# Nanobody variants against an HhH-GPD family repair protein

The target is an HhH-GPD family base excision repair protein from Actinomycetes.

Target sequence: MLLALLRAGISGLTTQEEVHCRDNTYFIDIALPALKIAIEFDGRVKYGNTVEEVHDSVEAQQRRQRRLEVEGWLVIRIRWSDLRHMDEVVAQIRAAIRSRLGR

Starting nanobody, numbered sequentially along the chain: QVQLQESGGGLVQAGGSLRLSCAASERILSEYAIGWYRQAPGKEREFVATILTNGAPNYADSVKGRFTISRDNAKNTVYLQMNSLKPEDTAVYYCAALRLDNDRLVQYWGQGTQVTVSS

Modelled complex:
Amino acid sequence: MLLALLRAGISGLTTQEEVHCRDNTYFIDIALPALKIAIEFDGRVKYGNTVEEVHDSVEAQQRRQRRLEVEGWLVIRIRWSDLRHMDEVVAQIRAAIRSRLGR
Amino acid sequence: QVQLQESGGGLVQAGGSLRLSCAASERILSEYAIGWYRQAPGKEREFVATILTNGAPNYADSVKGRFTISRDNAKNTVYLQMNSLKPEDTAVYYCAALRLDNDRLVQYWGQGTQVTVSS
């Protein structure tokens, strides 16, 4: 994913970007810190989980997203199935960049 | 062409303050996110702060609460007020302008200004 974004002309990316929330620290998979855009890889599609495991994962993801959003991050979630359509993933990220630049 | 000129760097004692300025062409502040990056010897260039076209500031965790980014649209200038300086803040500080141009995120850089914080 990172190489495809760089080839698409999206520079200034970091990996494992550390964000200190009040009592928690989160590491963002791929970030544009200058624009406060967080690109999060969601691996849920790959596991055969029970309802309870899916429920706990969803709750944890929602809490993580709320914490990042309180710190001002725009959070984009990318699923494994989305990687087969990288043109659409790149378009979604470009739209987020336009949103932050006011265009 | 986007032109950026940094000023305000220098030598300061730990705990002291400096204000960096980035003077830009007149149209740049309405069209670009403007930011500061820094590079210490032997290290990669790291993000410090940005101010978006709508005026919203954004800071790296390492400088939150100590540094303040602001802009003066009439002077077409962005400022970085650096307080409570530490030796680890020693670096060349670069002003940068960011925009999306034909679907590419374009960055333009100034020449850099040295900040040295002594103990």

All structures and outcomes here come from computational prediction of the interface, and none has been confirmed by experiment.

Trial 1. If the binder undergoes A to L at position 33 and R to I at position 104, its complex with the target is predicted to form less readily. In the parent sequence, meaning the best design so far, A33 of CDR1 grazes target L35 and L101, while R104 of CDR3 rests against target G9. The variant cannot be placed reliably, so neither mutation can be singled out, and both are dropped.

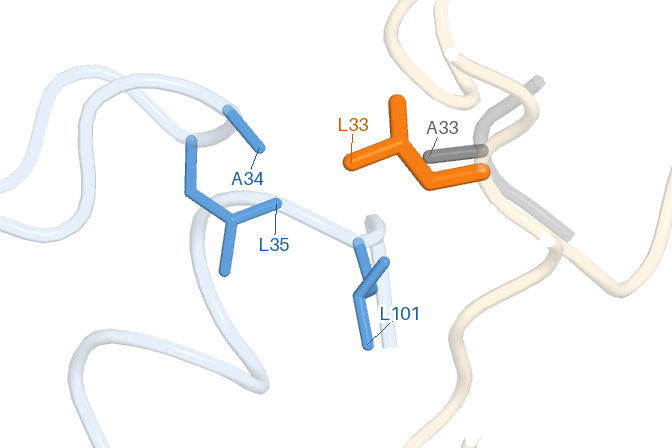
A to L at position 33 near target A34, L35 and L101, with the old side chain gray, the new one orange and target residues blue. Each close-up shows one of several predicted models, with close polar atoms joined by dashes; the text goes by what most predictions agree on, which may be fewer bonds.

Trial 2. By the model's reckoning, the variant with A to Y at position 33 and T to M at position 53 is a weaker binder than the parent sequence. T53 in CDR2 hydrogen bonds to the backbone of target L101. Methionine lacks the hydroxyl, and tyrosine needs far more room than alanine. Either could matter, but the variant has no dependable structure to check.

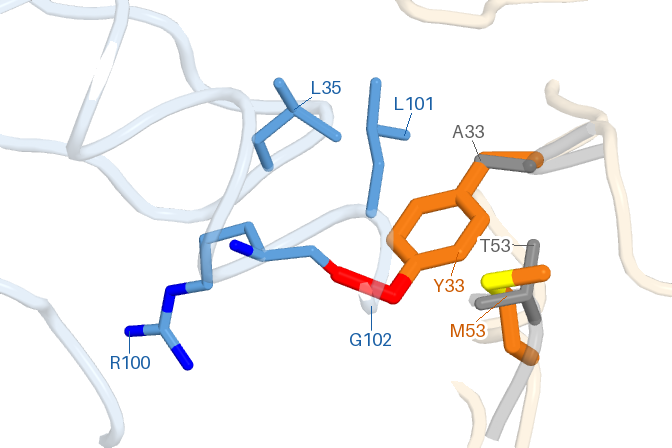
A to Y at position 33 and T to M at position 53, with target L35, R100, L101 and G102.

Trial 3. The variant with R to L at position 104 behaves as a compromised binder in the prediction. Binder R104 lies against target G9, and where leucine would sit is uncertain. Glycine offers mostly backbone to a neighbor, so a branched hydrocarbon may have little to gain there.

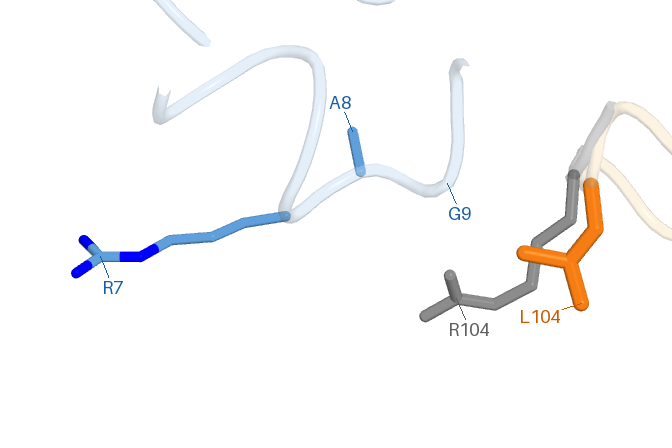
R to L at position 104, beside target R7, A8 and G9.

Trial 4. Assessed against the target, the variant with A to N at position 33 is predicted to bind less strongly than the parent sequence. No trustworthy arrangement emerges. The alanine lightly touches two target leucines, L35 and L101, and a larger, polar amide plausibly fits poorly in such greasy surroundings.

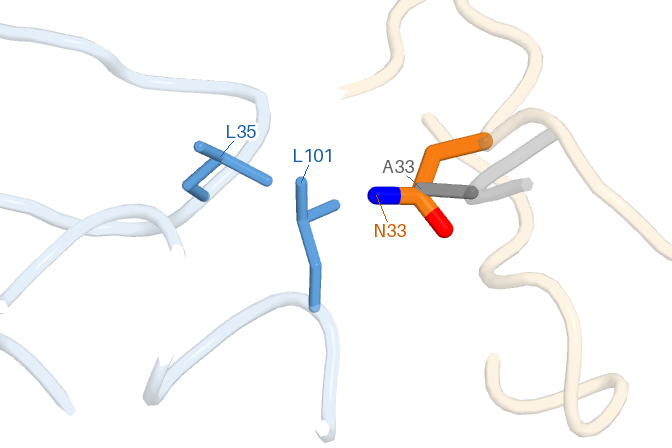
A to N at position 33, with target L35 and L101.

Trial 5. Predicted binding after A to I at position 33 and L to I at position 98 is weaker. Both original binder residues skim target L101, with A33 also near target L35 and L98 near target A34. Two beta-branched side chains might crowd this patch, though the variant's placement is too uncertain to show it.

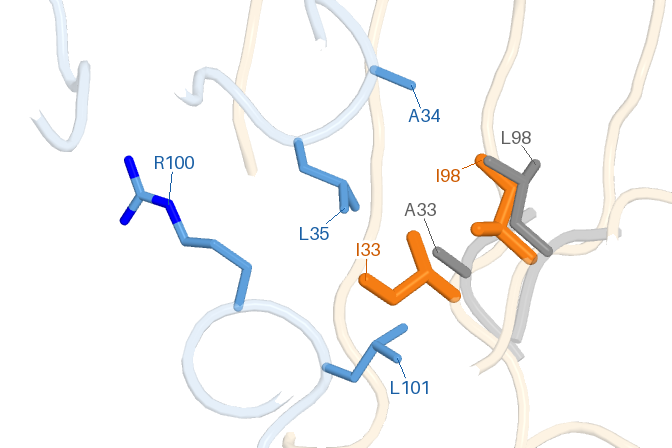
A to I at position 33 and L to I at position 98, with target A34, L35, R100 and L101.

Trial 6. With L to Y at position 52 and N to Y at position 58, the modelled complex seems more loosely bound. In the parent's CDR2, L52 brushes target A34, L35 and R100, and N58 leans on target K36. Two added rings may be more than this stretch accommodates, but without a settled structure the cost cannot be assigned to either.

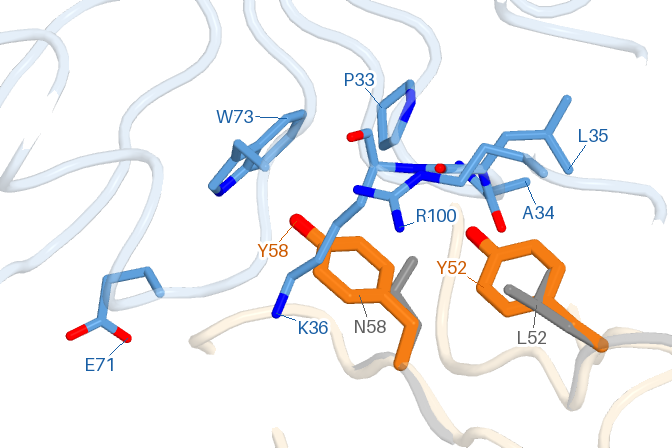
L to Y at position 52 and N to Y at position 58, overlaid on the parent's pose near target A34, L35, K36 and R100.

Trial 7. If the binder takes R to K at position 104 and L to K at position 105, the complex is expected to form less readily. Binder L105 hydrogen bonds through its backbone to target G9 and S11, and also packs against target L32. The new contacts are unresolved. Lysine preserves the charge at 104 but introduces one at 105, where a hydrophobic neighbor would probably make it unwelcome.

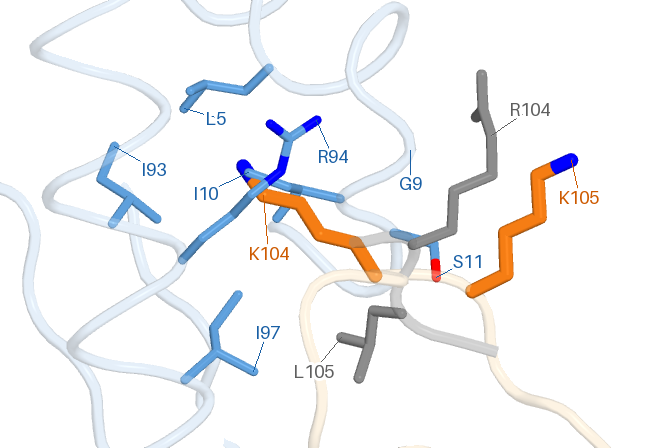
R to K at position 104 and L to K at position 105, overlaid on the parent's pose near target G9, I10, S11 and I97.

Trial 8. The model reckons the variant with L to A at position 100 a weaker binder than the parent sequence. L100 in CDR3 sits against I97 and R98 on a target helix. Although the variant finds no convincing position, the simplest inference is that a methyl group cannot cover the surface that leucine does.

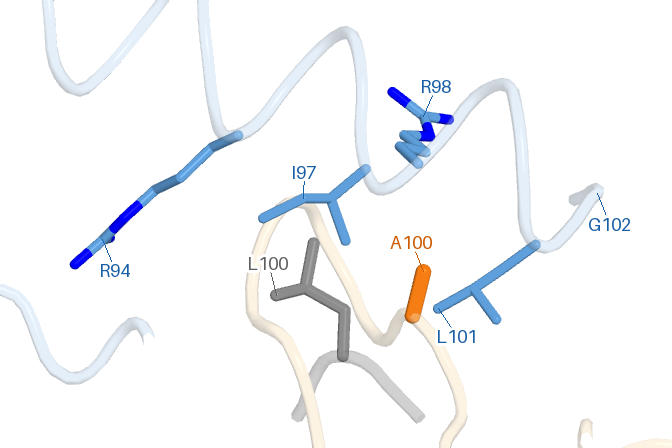
L to A at position 100, with target R94, I97, R98 and L101.

Trial 9. The variant with T to W at position 50 and D to A at position 103 behaves as a poorer binder in the model. Binder T50 touches target A34 and hydrogen bonds to its backbone, while binder D103 contacts target R94 and forms a salt bridge with target R98. The mutations remove a hydroxyl and a charge and add a bulky indole. The geometry is too doubtful to separate these effects.

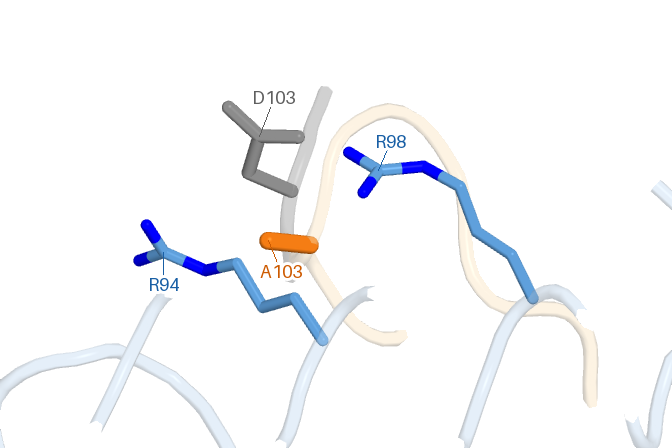
D to A at position 103, overlaid on the parent's pose with target R94 and R98.

Trial 10. When the variant with L to F at position 98 is assessed, it is computed to bind less strongly than the parent sequence. Binder L98 only just reaches target A34 and L101, yet light contact need not mean spare room. A rigid ring may be a poor fit here, though no reliable complex is available to confirm that.

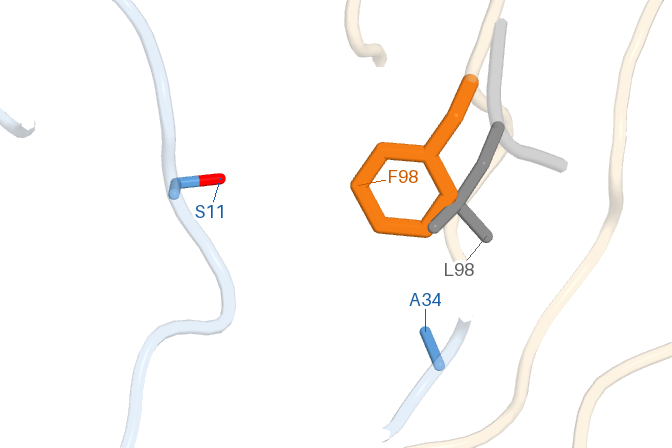
L to F at position 98, with target S11 and A34.

Trial 11. Computed binding after T to R at position 50 and L to V at position 98 is weaker. A long cation replaces the threonine that bonds to the backbone of target A34, and valine shortens an already marginal contact. The variant's placement is unclear. As in trial 9, a large residue at 50 is a suspect, but it is never tested alone.

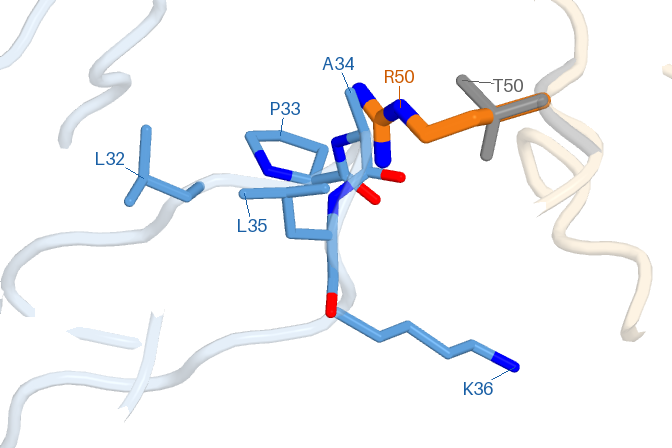
T to R at position 50, overlaid on the parent's pose beside target L32 through K36.

Trial 12. With N to F at position 58, the predicted complex seems more tightly bound. The asparagine packs only against target K36, whereas phenylalanine spans target L35, K36 and R100, and binder L52 now settles against R100 too. Lysine and arginine have long hydrocarbon stems, which together with the leucine probably make a good bed for a ring. This variant becomes the parent sequence.

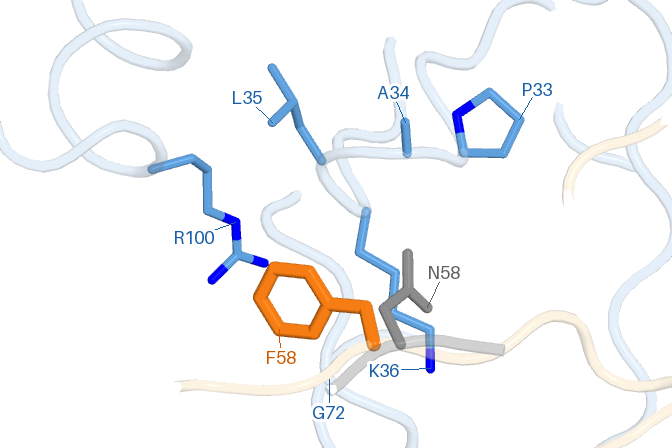
N to F at position 58, with target P33, A34, L35, K36 and R100.

Trial 13. If the binder undergoes L to I at position 100 and L to P at position 105, the complex is predicted to form far less readily. In the parent sequence, L100 covers target I97, R98 and L101, and the backbone of L105 bonds to target G9 and S11. Proline lacks an amide hydrogen and constrains the chain, so it could disrupt that pairing. With no credible structure, a cost from isoleucine is also possible.

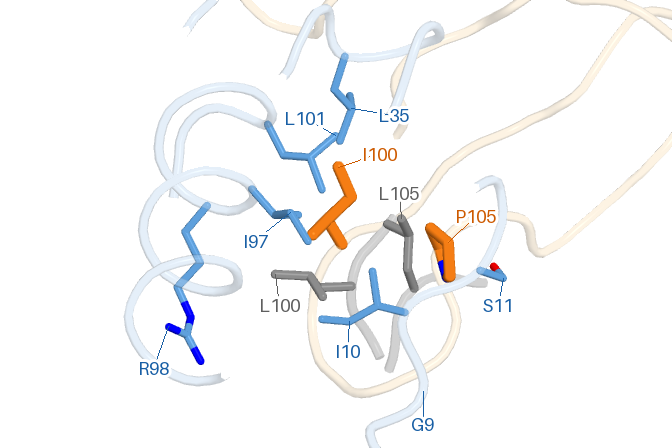
L to I at position 100 and L to P at position 105, overlaid on the parent's pose near target G9, S11, I97, R98 and L101.

Trial 14. By the model's reckoning, the variant with D to Q at position 103 is about as good a binder as the parent sequence. Glutamine gives up the salt bridge to target R98, keeps the packing and backbone hydrogen bond with target R94, and adds another hydrogen bond to that arginine. The exchange appears roughly even, and the parent sequence keeps D103.

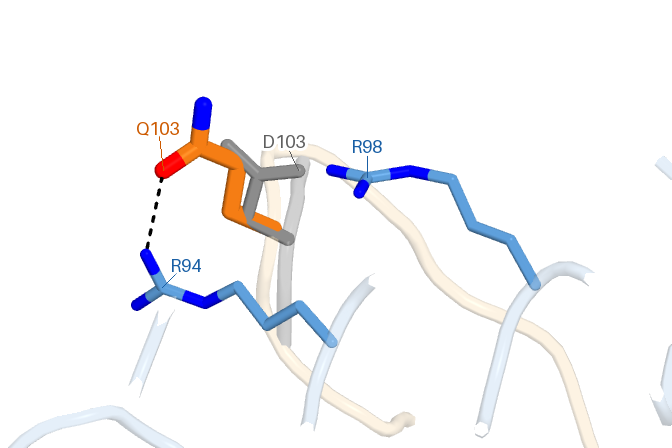
D to Q at position 103, with target R94 and R98.

Trial 15. The variant with T to R at position 53 and R to E at position 99 behaves as a greatly improved binder in the prediction. Binder position 53 moves its hydrogen bond from the backbone of target L101 to that of G102, and lies against target R103 despite their like charges. Binder position 99, which only grazed target L101, now forms a salt bridge with that same R103. The glutamate may offset repulsion between the arginines, but neither mutation is tested alone. Both are carried forward.

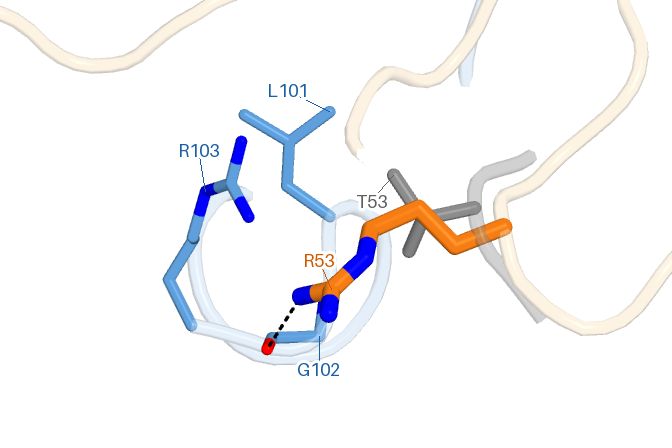
T to R at position 53, with target L101, G102 and R103.

Trial 16. Assessed for binding, the variant with F to N at position 58 is predicted to hold the target far less strongly than the parent sequence. Asparagine hydrogen bonds to target K36 and the backbone of target P33, but loses the packing against target L35 and R100. Binder L52 also loses its hold on R100. Nonpolar coverage seems worth more here than added hydrogen bonds, and F58 stays.

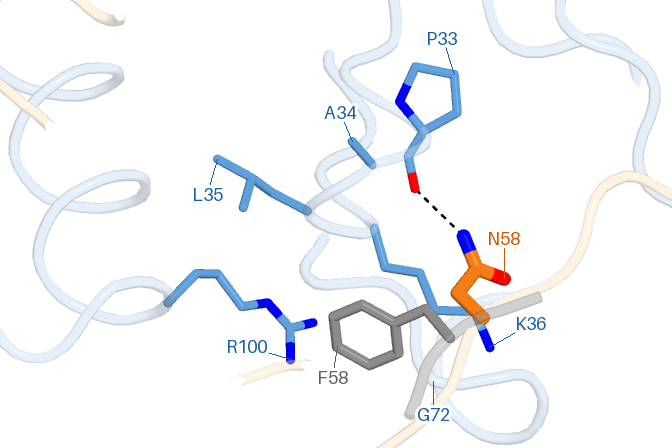
F to N at position 58, with target P33, L35, K36 and R100.

Trial 17. Modelled binding after R to Y at position 53 and D to L at position 103 is far weaker. Binder R53 engages target G102 and R103, while binder D103 engages target R94 and R98. The variant cannot be positioned with confidence. Unlike glutamine in trial 14, the leucine side chain offers arginines no polar partner, although tyrosine at 53 may contribute as much to the loss.

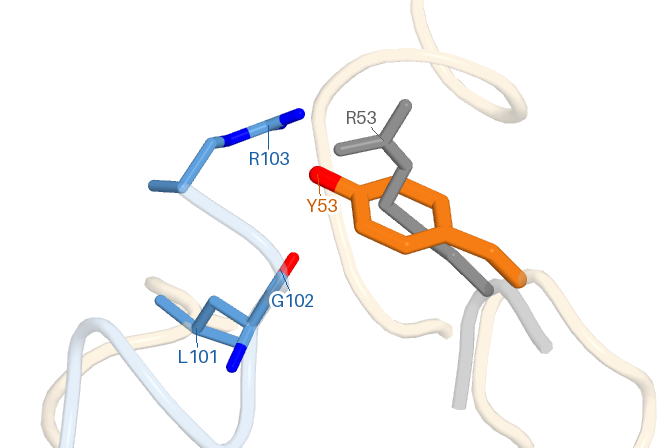
R to Y at position 53, overlaid on the parent's pose with target L101, G102 and R103.

Trial 18. With R to P at position 104 and Q to F at position 107, the computed complex seems much more loosely bound. In the parent sequence, R104 rests on target G9 and Q107 just reaches target S11. Proline might distort the neighboring backbone bonds of binder L105, and phenylalanine is a poor partner for a serine hydroxyl. Both ideas remain conjecture without a dependable structure.

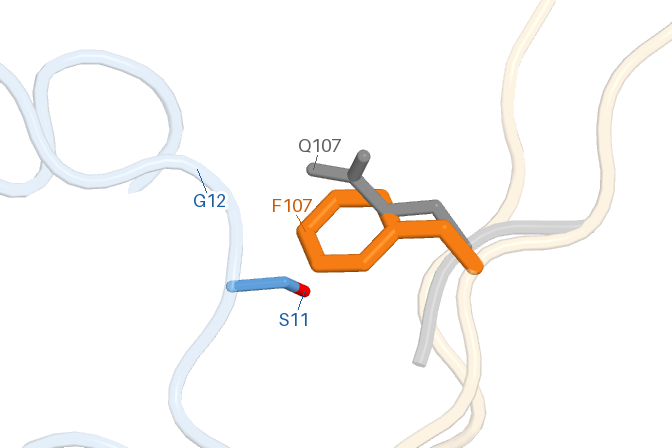
Q to F at position 107, overlaid on the parent's pose with target S11 and G12.

Trial 19. If the binder takes L to I at position 98 and L to M at position 100, the complex is predicted to form more readily. Binder position 98 shifts its packing from target L35 to L101, while position 100 trades target L101 for R94 and keeps I97 and R98. Binder E99 also gains packing against target R103, and binder L105 against target I10. CDR3 appears to reseat as a unit, so the credit goes to the pair, and both are kept. Isoleucine at 98 also featured in the poorer variant of trial 5, which suggests that the accompanying residues matter.

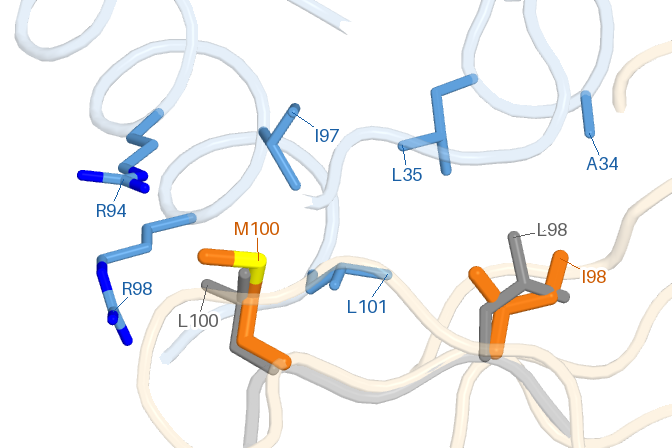
L to I at position 98 and L to M at position 100, with target L35, R94, I97, R98 and L101.

The best design overall is the variant from trial 19, which is predicted to bind far better than the start. It differs from the starting nanobody in carrying R53, F58, I98, E99 and M100.

Final sequence: QVQLQESGGGLVQAGGSLRLSCAASERILSEYAIGWYRQAPGKEREFVATILRNGAPFYADSVKGRFTISRDNAKNTVYLQMNSLKPEDTAVYYCAAIEMDNDRLVQYWGQGTQVTVSS

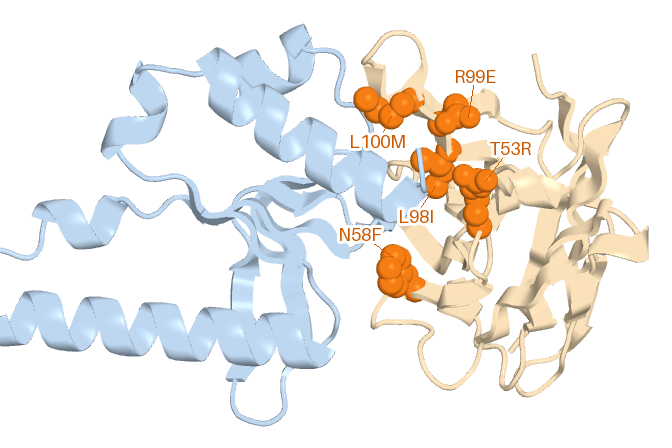
The whole final complex, with the target pale blue, the binder pale orange and the side chains that differ from the start as orange spheres.

Against this target, the predictions favor broad nonpolar packing bordered by polar contacts. The clearest preference is for phenylalanine at binder position 58, lying across target L35, K36 and R100, since it is tested alone in both directions. In CDR3, the favored arrangement has I98 and M100 along the target helix from R94 to L101. Binder L105 nestles among target I10, L32, L35 and I97 while its backbone bonds to target G9 and S11.

The target's arginines call for polar partners as well. Binder R53 and E99 are favored as a pair around the target's terminal R103, and binder position 103 does about equally well with aspartate or glutamine beside target R94. Binder T50 retains its hydrogen bond to the backbone of target A34. The framework also contributes, with F47 on target P33 and A34, D61 on target H20 and K64 paired with target E71, though these positions are never varied.

The predictions argue against asparagine in place of the binder's small A33, phenylalanine at 98, alanine at 100 and leucine in place of R104. Bulky residues at 33, 50 or 52, alanine or leucine at 103, and proline or lysine at 104 or 105 also look best avoided, though that evidence comes only from paired mutations.